# A nanobody against an archaeal DUF424 family protein

Target, a DUF424 family protein: MQKEKFIAWLKQFSHPVGHTIAACDLPLLGRTLTLNSNGKEISVNAGFYGGKKVTKDELIFHLKRGDFLNLIGQEVVTTAEEIGAAHKESKVFLSSENDEEVPHVQVYKMKI

Starting nanobody, numbered sequentially: EVQLVESGGGLVQAGGSLRLSCVASGIILNNFAMAWYRQPPGNERDWVATILPDGTHYADSVKGRFTVSRDNAKNTLYLQMNSLEPEDTATYYCWDLLTGIWGQGTLVTVSS

Predicted complex (target, then binder):
């Protein structure tokens, strides 16, 4: 049980009012997806999502401590929903070139 | 593509006022977690103010003089700057906390 299986890319941004966690599923980094609601292209930008590879346990650690979450992909979004960091009704859907549906969620945690 | 465009900078005398605008263009916008930063000539970017759904936050150096607001109908973030001082001279940037996107900046010069 000491094997590490990476499931996501993760980058953290620190600023005075909190920390942003940007994370995406491993296969998604650098891809361009299409927002289902209006057809516009969304880039899974390596400069924003492409920090380090993380295991599921590491992802959960950051999701719990982050104040703002920007998550893209089935693995990272499902994990956030499972731990209560994201509400299931908050996600939107993107499409890949192969018509694969990709969930995306942005979370602002209440501080007051 | 998502872009942030600042405007409203210029030359103003000390004691004067100026209002900066930041217009978001693109398909994923978060008008609820945005910040203003400034970069004085030859210096690093400094945090100025942040607007969140539950309130606004200001750097000590601008409290009481600067006010952040937003106009959802125009998809625009504002920075009202009053009682300007020469040390407020800087390039002002808006930044989206949830996408990590910076604007190109608008220059404010305060003369004595």
């Amino acid at each position: 049980m000491q094997k590490e299986k990476f499931i996501a890319w993760l980058k953290q941004f620190s600023h005075p009012v909190g920390h942003t966690i940007a994370a995406c599923d491993l296969p998604l980094l650098g891809r361009t997806l299409t927002l289902n609601s209006n057809g516009k292209e969304i880039s899974v930008n390596a400069g924003f999502y492409g920090g380090k590879k993380v295991t599921k346990d590491e992802l959960i650690f950051h999701l719990k401590r982050g104040d703002f979450l920007n998550l893209i992909g089935q693995e990272v979004v499902t994990t956030a929903e499972e731990i209560g960091a994201a509400h299931k009704e908050s996600k939107v859907f993107l499409s890949s070139e192969n018509d694969e549906e990709v969930p995306h969620v942005q979370v602002y945690k209440m501080k007051i | 593509e998502v872009q942030l465009v600042e405007s409203g900078g210029g030359l103003v005398q000390a004691g004067g006022s100026l209002r900066l605008s930041c217009v978001a263009s693109g398909i994923i916008l978060n008008n609820f977690a945005m910040a203003w930063y400034r970069q004085p000539p030859g210096n690093e970017r400094d945090w100025v103010a942040t607007i969140l759904p539950d309130g606004t936050h200001y750097a000590d150096s601008v409290k009481g003089r600067f006010t952040v607001s937003r106009d959802n109908a125009k998809n625009t973030l504002y920075l009202q700057m009053n009682s300007l001082e020469p040390e407020d001279t800087a390039t002002y940037y808006c930044w989206d906390l949830l996408t990590g996107i910076w604007g190109q900046g608008t220059l404010v010069t305060v003369s004595s």

Every structure and effect described here comes from a computer prediction of the complex, not from measurement.

## CDR2 and CDR3 at the target's strands

The first design, L52V+L98F, scores far above the starting nanobody and becomes the parent sequence. In CDR3, L98 packs against target F68 and forms a backbone hydrogen bond with target N70. F98 keeps both and reaches target Q106, V107 and Y108. In CDR2, V52 adds target Y108 to its contact with F68, while CDR1 gains contacts with target V92 and Q106. The ring plausibly covers this largely hydrophobic surface better, though the two replacements share the credit.

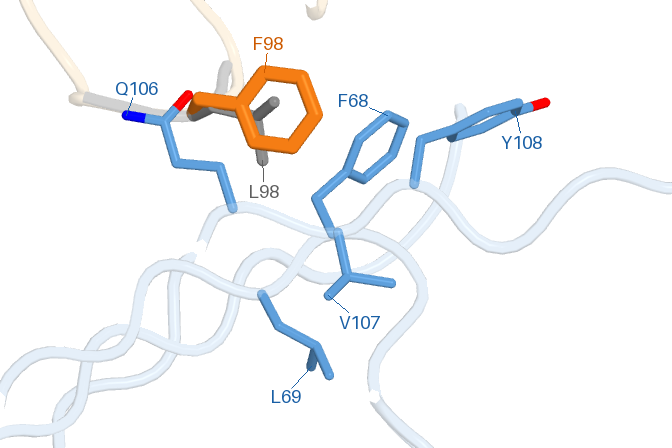
L98F beside target F68 and Q106 to Y108, with the old side chain gray, the new one orange and target residues blue. Throughout, dashed lines are the polar contacts of just the one model drawn; the discussion ignores those that don't recur across predictions.

With D54G+T99S+G100K, computed binding drops sharply, and no reliable pose emerges. In the parent sequence, CDR2's D54 hydrogen-bonds to target Y108 and the K111 backbone and lies against Y108 and M110. Glycine has no side chain to do this. Binder T99 and G100 only graze the target, so losing D54 is a likely cause, though lysine could also be disruptive.

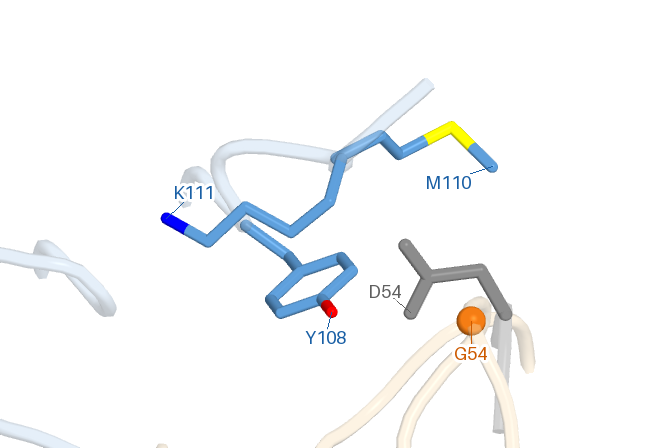
D54G laid onto the earlier pose, near target Y108, M110 and K111.

G26P+A33L+L97W also ranks far worse, with no dependable placement. Binder A33 and L97 both rest on target F68, and L97 also meets target H15 and bonds through its backbone to T20. Larger side chains may crowd this area, while proline may constrain CDR1.

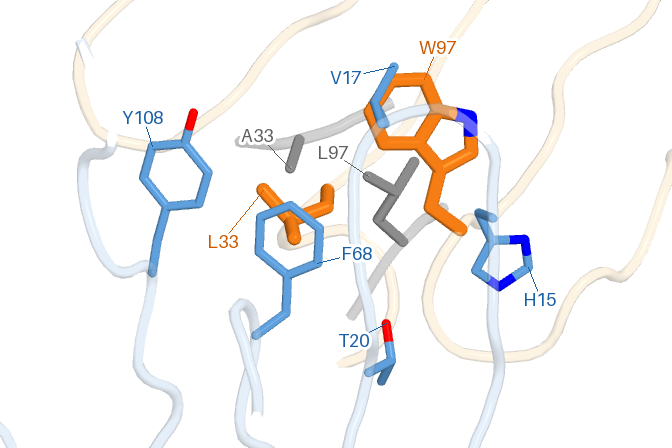
L97W and A33L with target H15, V17, T20, F68 and Y108.

Predicted binding is greatly reduced by N31Q+F98W, and the pose is again uncertain. CDR1's N31 hydrogen-bonds to the backbone of target Q106, next to the patch covered by binder F98. Glutamine's extra length could spoil that bond, or tryptophan could be too large for the patch.

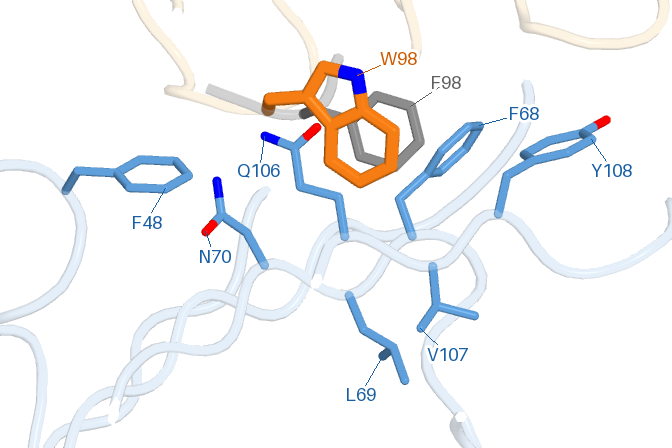
F98W among target F48, F68 to N70 and Q106 to Y108.

## CDR1 and its neighboring contacts

The modelled interaction gets stronger with I27S+L29F+W95F, which becomes the parent sequence. In CDR1, L29 lies against target V92, V105 and Q106, and the broader F29 also reaches H104. Binder position 27 has no steady contact before or after, and CDR3 position 95 keeps its packing on target H15. The added coverage at 29 is the most visible explanation, but it is not isolated.

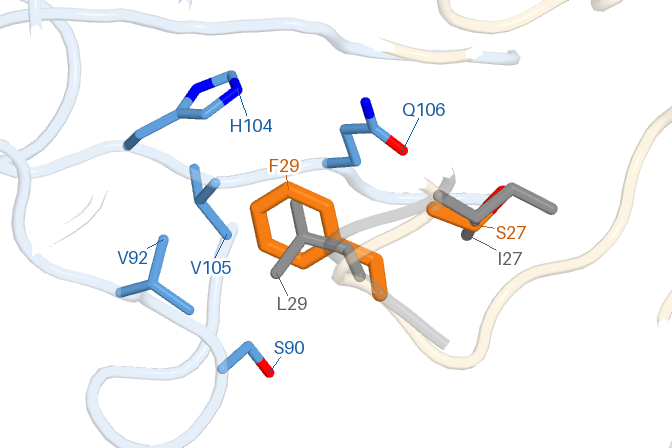
L29F and I27S with target S90, V92 and H104 to Q106.

D54V+F98T+T99V scores far below the parent sequence and yields no trustworthy pose. Valine cannot make binder D54's side-chain hydrogen bonds, and threonine is too small to span target F68 to Y108 as F98 does. Either loss could matter more than the change at the peripheral T99.

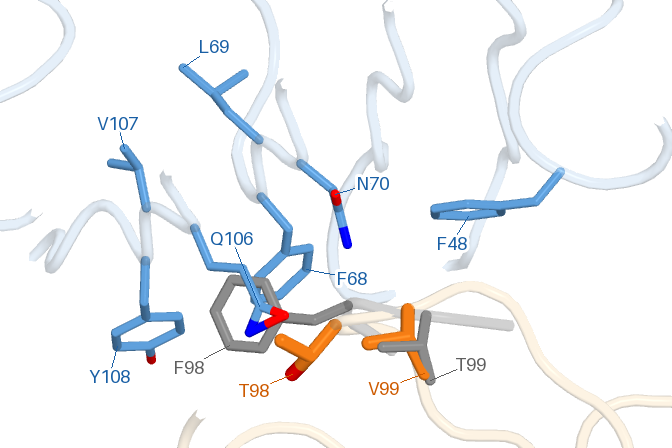
F98T and T99V near target F48, F68 to N70 and Q106 to Y108.

For I28W+H57M, computed binding goes down steeply, and the nanobody shifts. CDR1 position 28 trades target L35 for I42, and CDR2 position 57 trades target V17 for I112. Binder Y37 picks up target P16, but F29 leaves target V92 and V105, and V52 leaves target F68. The new contacts apparently fail to repay the lost packing.

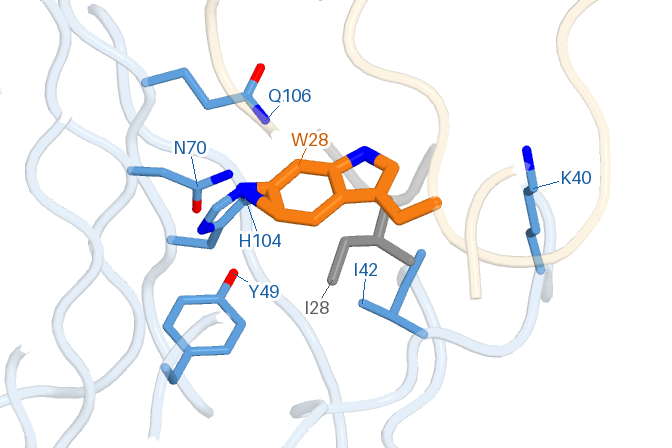
I28W, with the old binder laid onto the new pose, near target K40, I42, H104 and Q106.

I28R+F29Y makes the modelled interaction much weaker. Charged R28 gives up isoleucine's hydrophobic contact with target L35 and finds no steady substitute. Y29 retains only target V92 and Q106. Farther away, binder D54 loses target M110 and K111, and F95 loses target H15, suggesting that the disturbance spreads beyond CDR1.

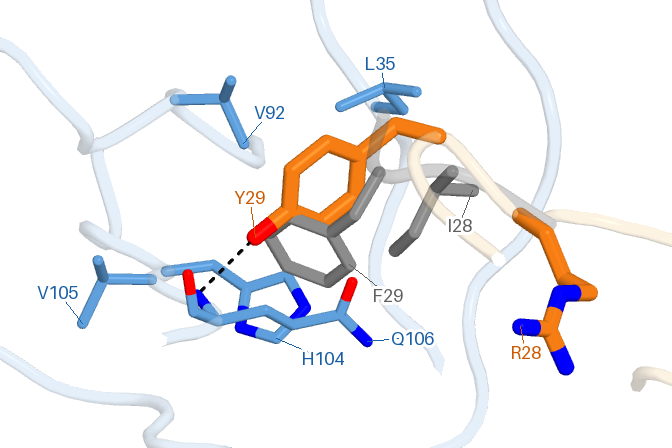
F29Y and I28R, with the old binder laid onto the new pose, near target L35, V92 and H104 to Q106.

## CDR2, CDR3 and the target's loops

The design T50V+D54S ranks far worse, and its position on the target is unresolved. In CDR2, T50 rests on target V17, and valine keeps its shape but removes its hydroxyl. Serine is shorter than D54 and uncharged, so it may not bridge target Y108 and K111.

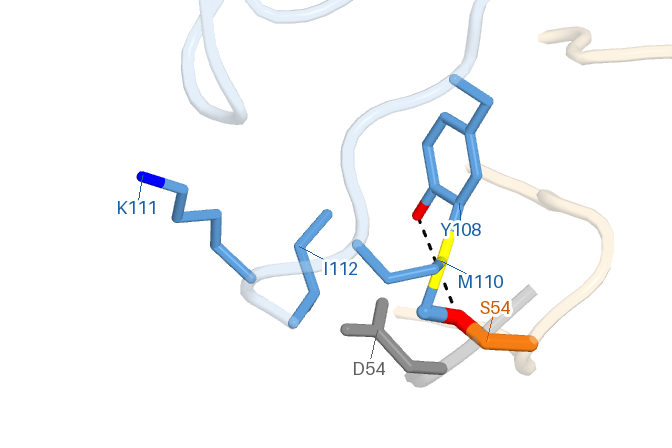
D54S beside target Y108 and M110 to I112.

Predicted binding is improved by P53A+G100Q, the next parent sequence. In CDR3, G100 only brushes target F48, whereas Q100 packs against F13 and F48 and hydrogen-bonds to H15. Glutamine seems suited to this spot, offering a carbon stem to the rings and an amide to the histidine. In CDR2, A53 keeps proline's contact with target Y108 and adds M110, so both replacements may help. Binder N31 also gains a bond to target Q106, and framework W47 reaches target V17.

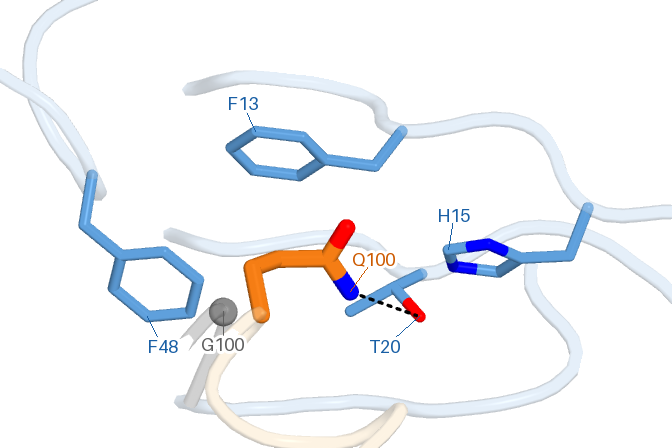
G100Q with target F13, H15, T20 and F48.

## CDR1 and the surface around target Q106

Computed binding falls a long way with F29D+A33M. D29 holds none of phenylalanine's contacts, as might be expected of a charge facing valines. Binder N31 loses its bonds to target Q106, and I28 leaves target L35. M33 adds target Y108 to alanine's contact with F68, but the design as a whole does not recover.

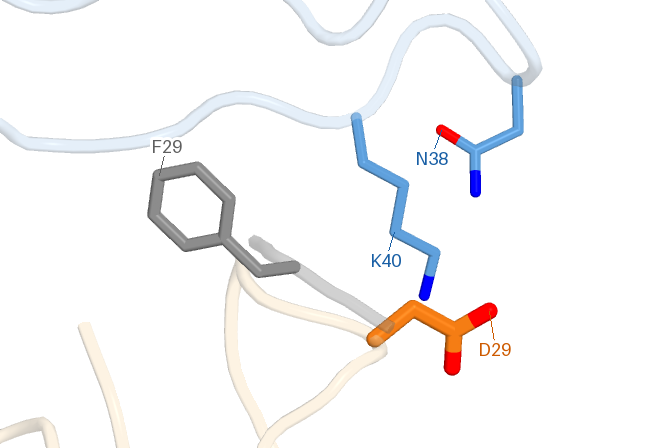
F29D, with the old binder laid onto the new pose, near target N38 and K40.

F29S+D54S scores far below the parent sequence. Small, polar S29 merely skims target Q106, and binder I28 moves from target L35 toward the vacated H104 and Q106. S54 still bonds to target Y108 but misses M110 and K111. Serine at 54 therefore permits a pose here, while doing only part of aspartate's job.

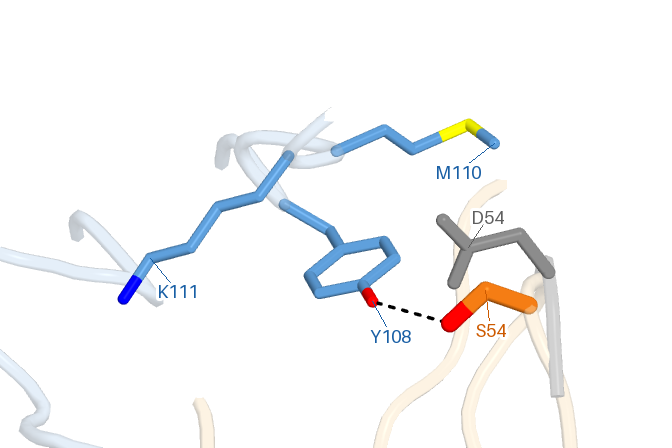
D54S near target Y108, M110 and K111.

With F29L+N31S, predicted binding is reduced, though less severely. L29 touches the same target residues as F29, perhaps covering them less fully. S31 still bonds to target Q106 but loses asparagine's hold on its backbone, and binder A53 loses target M110. Similar chemistry may be what limits the cost.

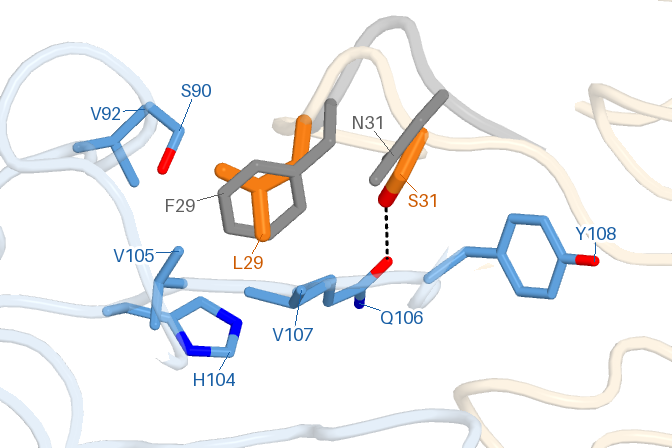
F29L and N31S with target S90, V92 and H104 to Y108.

G26D+A53S leaves predicted binding about unchanged, and the parent sequence is kept. In CDR1, D26 forms a salt bridge with target K40 where glycine had no steady contact. Meanwhile, S53 loses target M110 and scarcely meets Y108. The gain and loss may cancel, or both may be small.

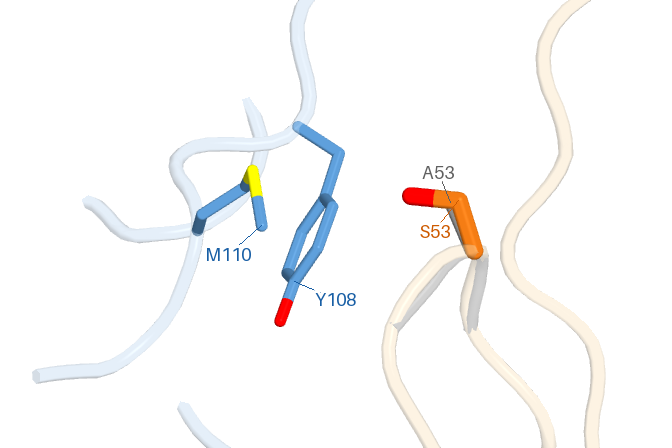
A53S beside target Y108 and M110.

The modelled interaction gets far weaker with F29Y+A53I. Y29 keeps phenylalanine's packing and adds hydrogen bonds to the backbone of target H104 and V105, while I53 retains target Y108 and M110. Binder N31 loses a bond to target Q106, which hardly accounts for so large a fall. More hydrogen bonds need not mean a better design.

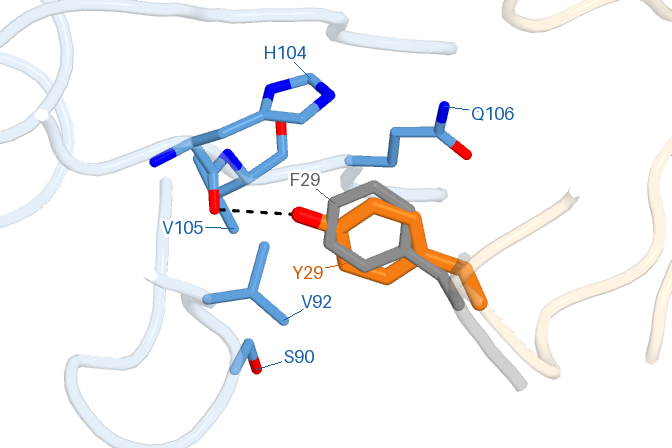
F29Y with target S90, V92 and H104 to Q106.

I28P+F29Y+F98Y ranks far worse as well. P28 still meets target L35, both tyrosines preserve the phenylalanines' contacts, and Y29 again bonds to the target backbone. The losses lie elsewhere: binder A53 leaves target M110, and F95 and Q100 lose their links to target H15. Added hydroxyls or a stiffer CDR1 may nudge the whole fit.

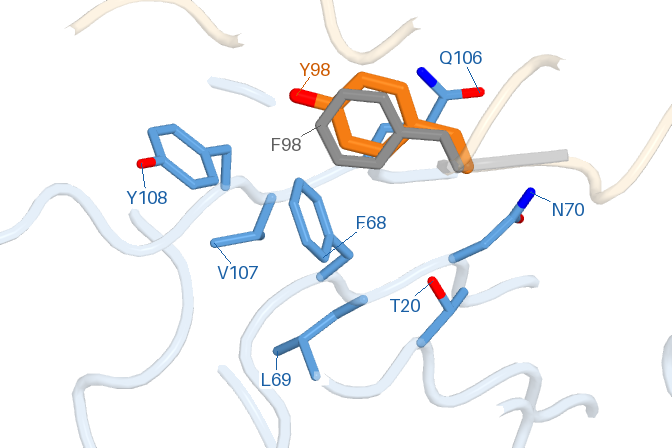
F98Y among target T20, F68 to N70 and Q106 to Y108.

For I28T+T50D, computed binding goes down greatly. T28 and D50 still touch target L35 and V17, respectively, but bring more polar groups to hydrophobic partners, which is probably costly. Binder L97 gains target V17, while H57 loses it, A53 loses target M110 and N31 loses a bond to target Q106.

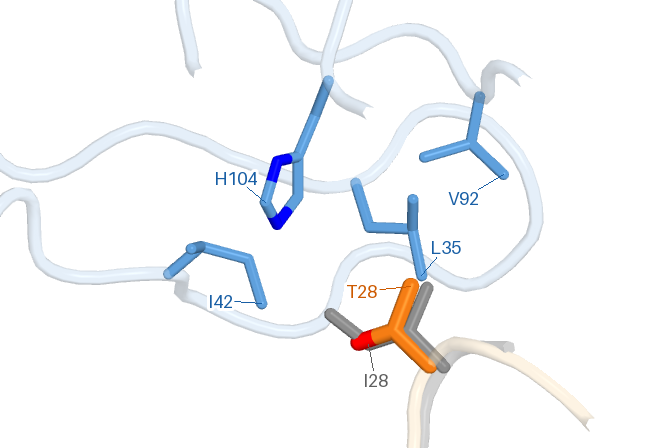
I28T near target L35, I42, V92 and H104.

## The assembled interface

The best design carries I27S+L29F+L52V+P53A+W95F+L98F+G100Q. It scores far above the start, and its interface is predicted with confidence.

Final nanobody: EVQLVESGGGLVQAGGSLRLSCVASGSIFNNFAMAWYRQPPGNERDWVATIVADGTHYADSVKGRFTVSRDNAKNTLYLQMNSLEPEDTATYYCFDLFTQIWGQGTLVTVSS

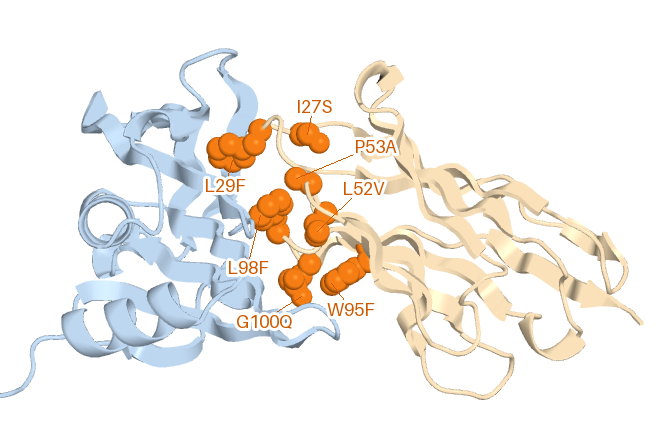
The final complex, with the target pale blue, the binder pale orange and side chains that differ from the start as orange spheres.

Because replacements always come in groups, the preferences at single positions are inferences. The predictions favor phenylalanine at binder position 98, across target F68 and Q106 to Y108, and at 29, against target V92 and H104 to Q106. Modest hydrophobic side chains surround these rings: binder A33, V52 and L97 on target F68, A53 on target Y108 and M110, and I28 on target L35. The backbones of binder L97 and F98 bond to target T20 and N70.

The favored polar residues have specific partners: binder N31 with target Q106, D54 with target Y108 and the K111 backbone, and Q100 with target H15. Binder F95 also rests on that histidine, while W47, T50 and H57 cover the target loop at P16 and V17.

The predictions argue against tyrosine or small polar residues at binder position 29, replacing F98 or D54, adding bulk around target F68, and placing charge against hydrophobic patches. They favor new contacts that leave the existing packing and hydrogen bonds intact.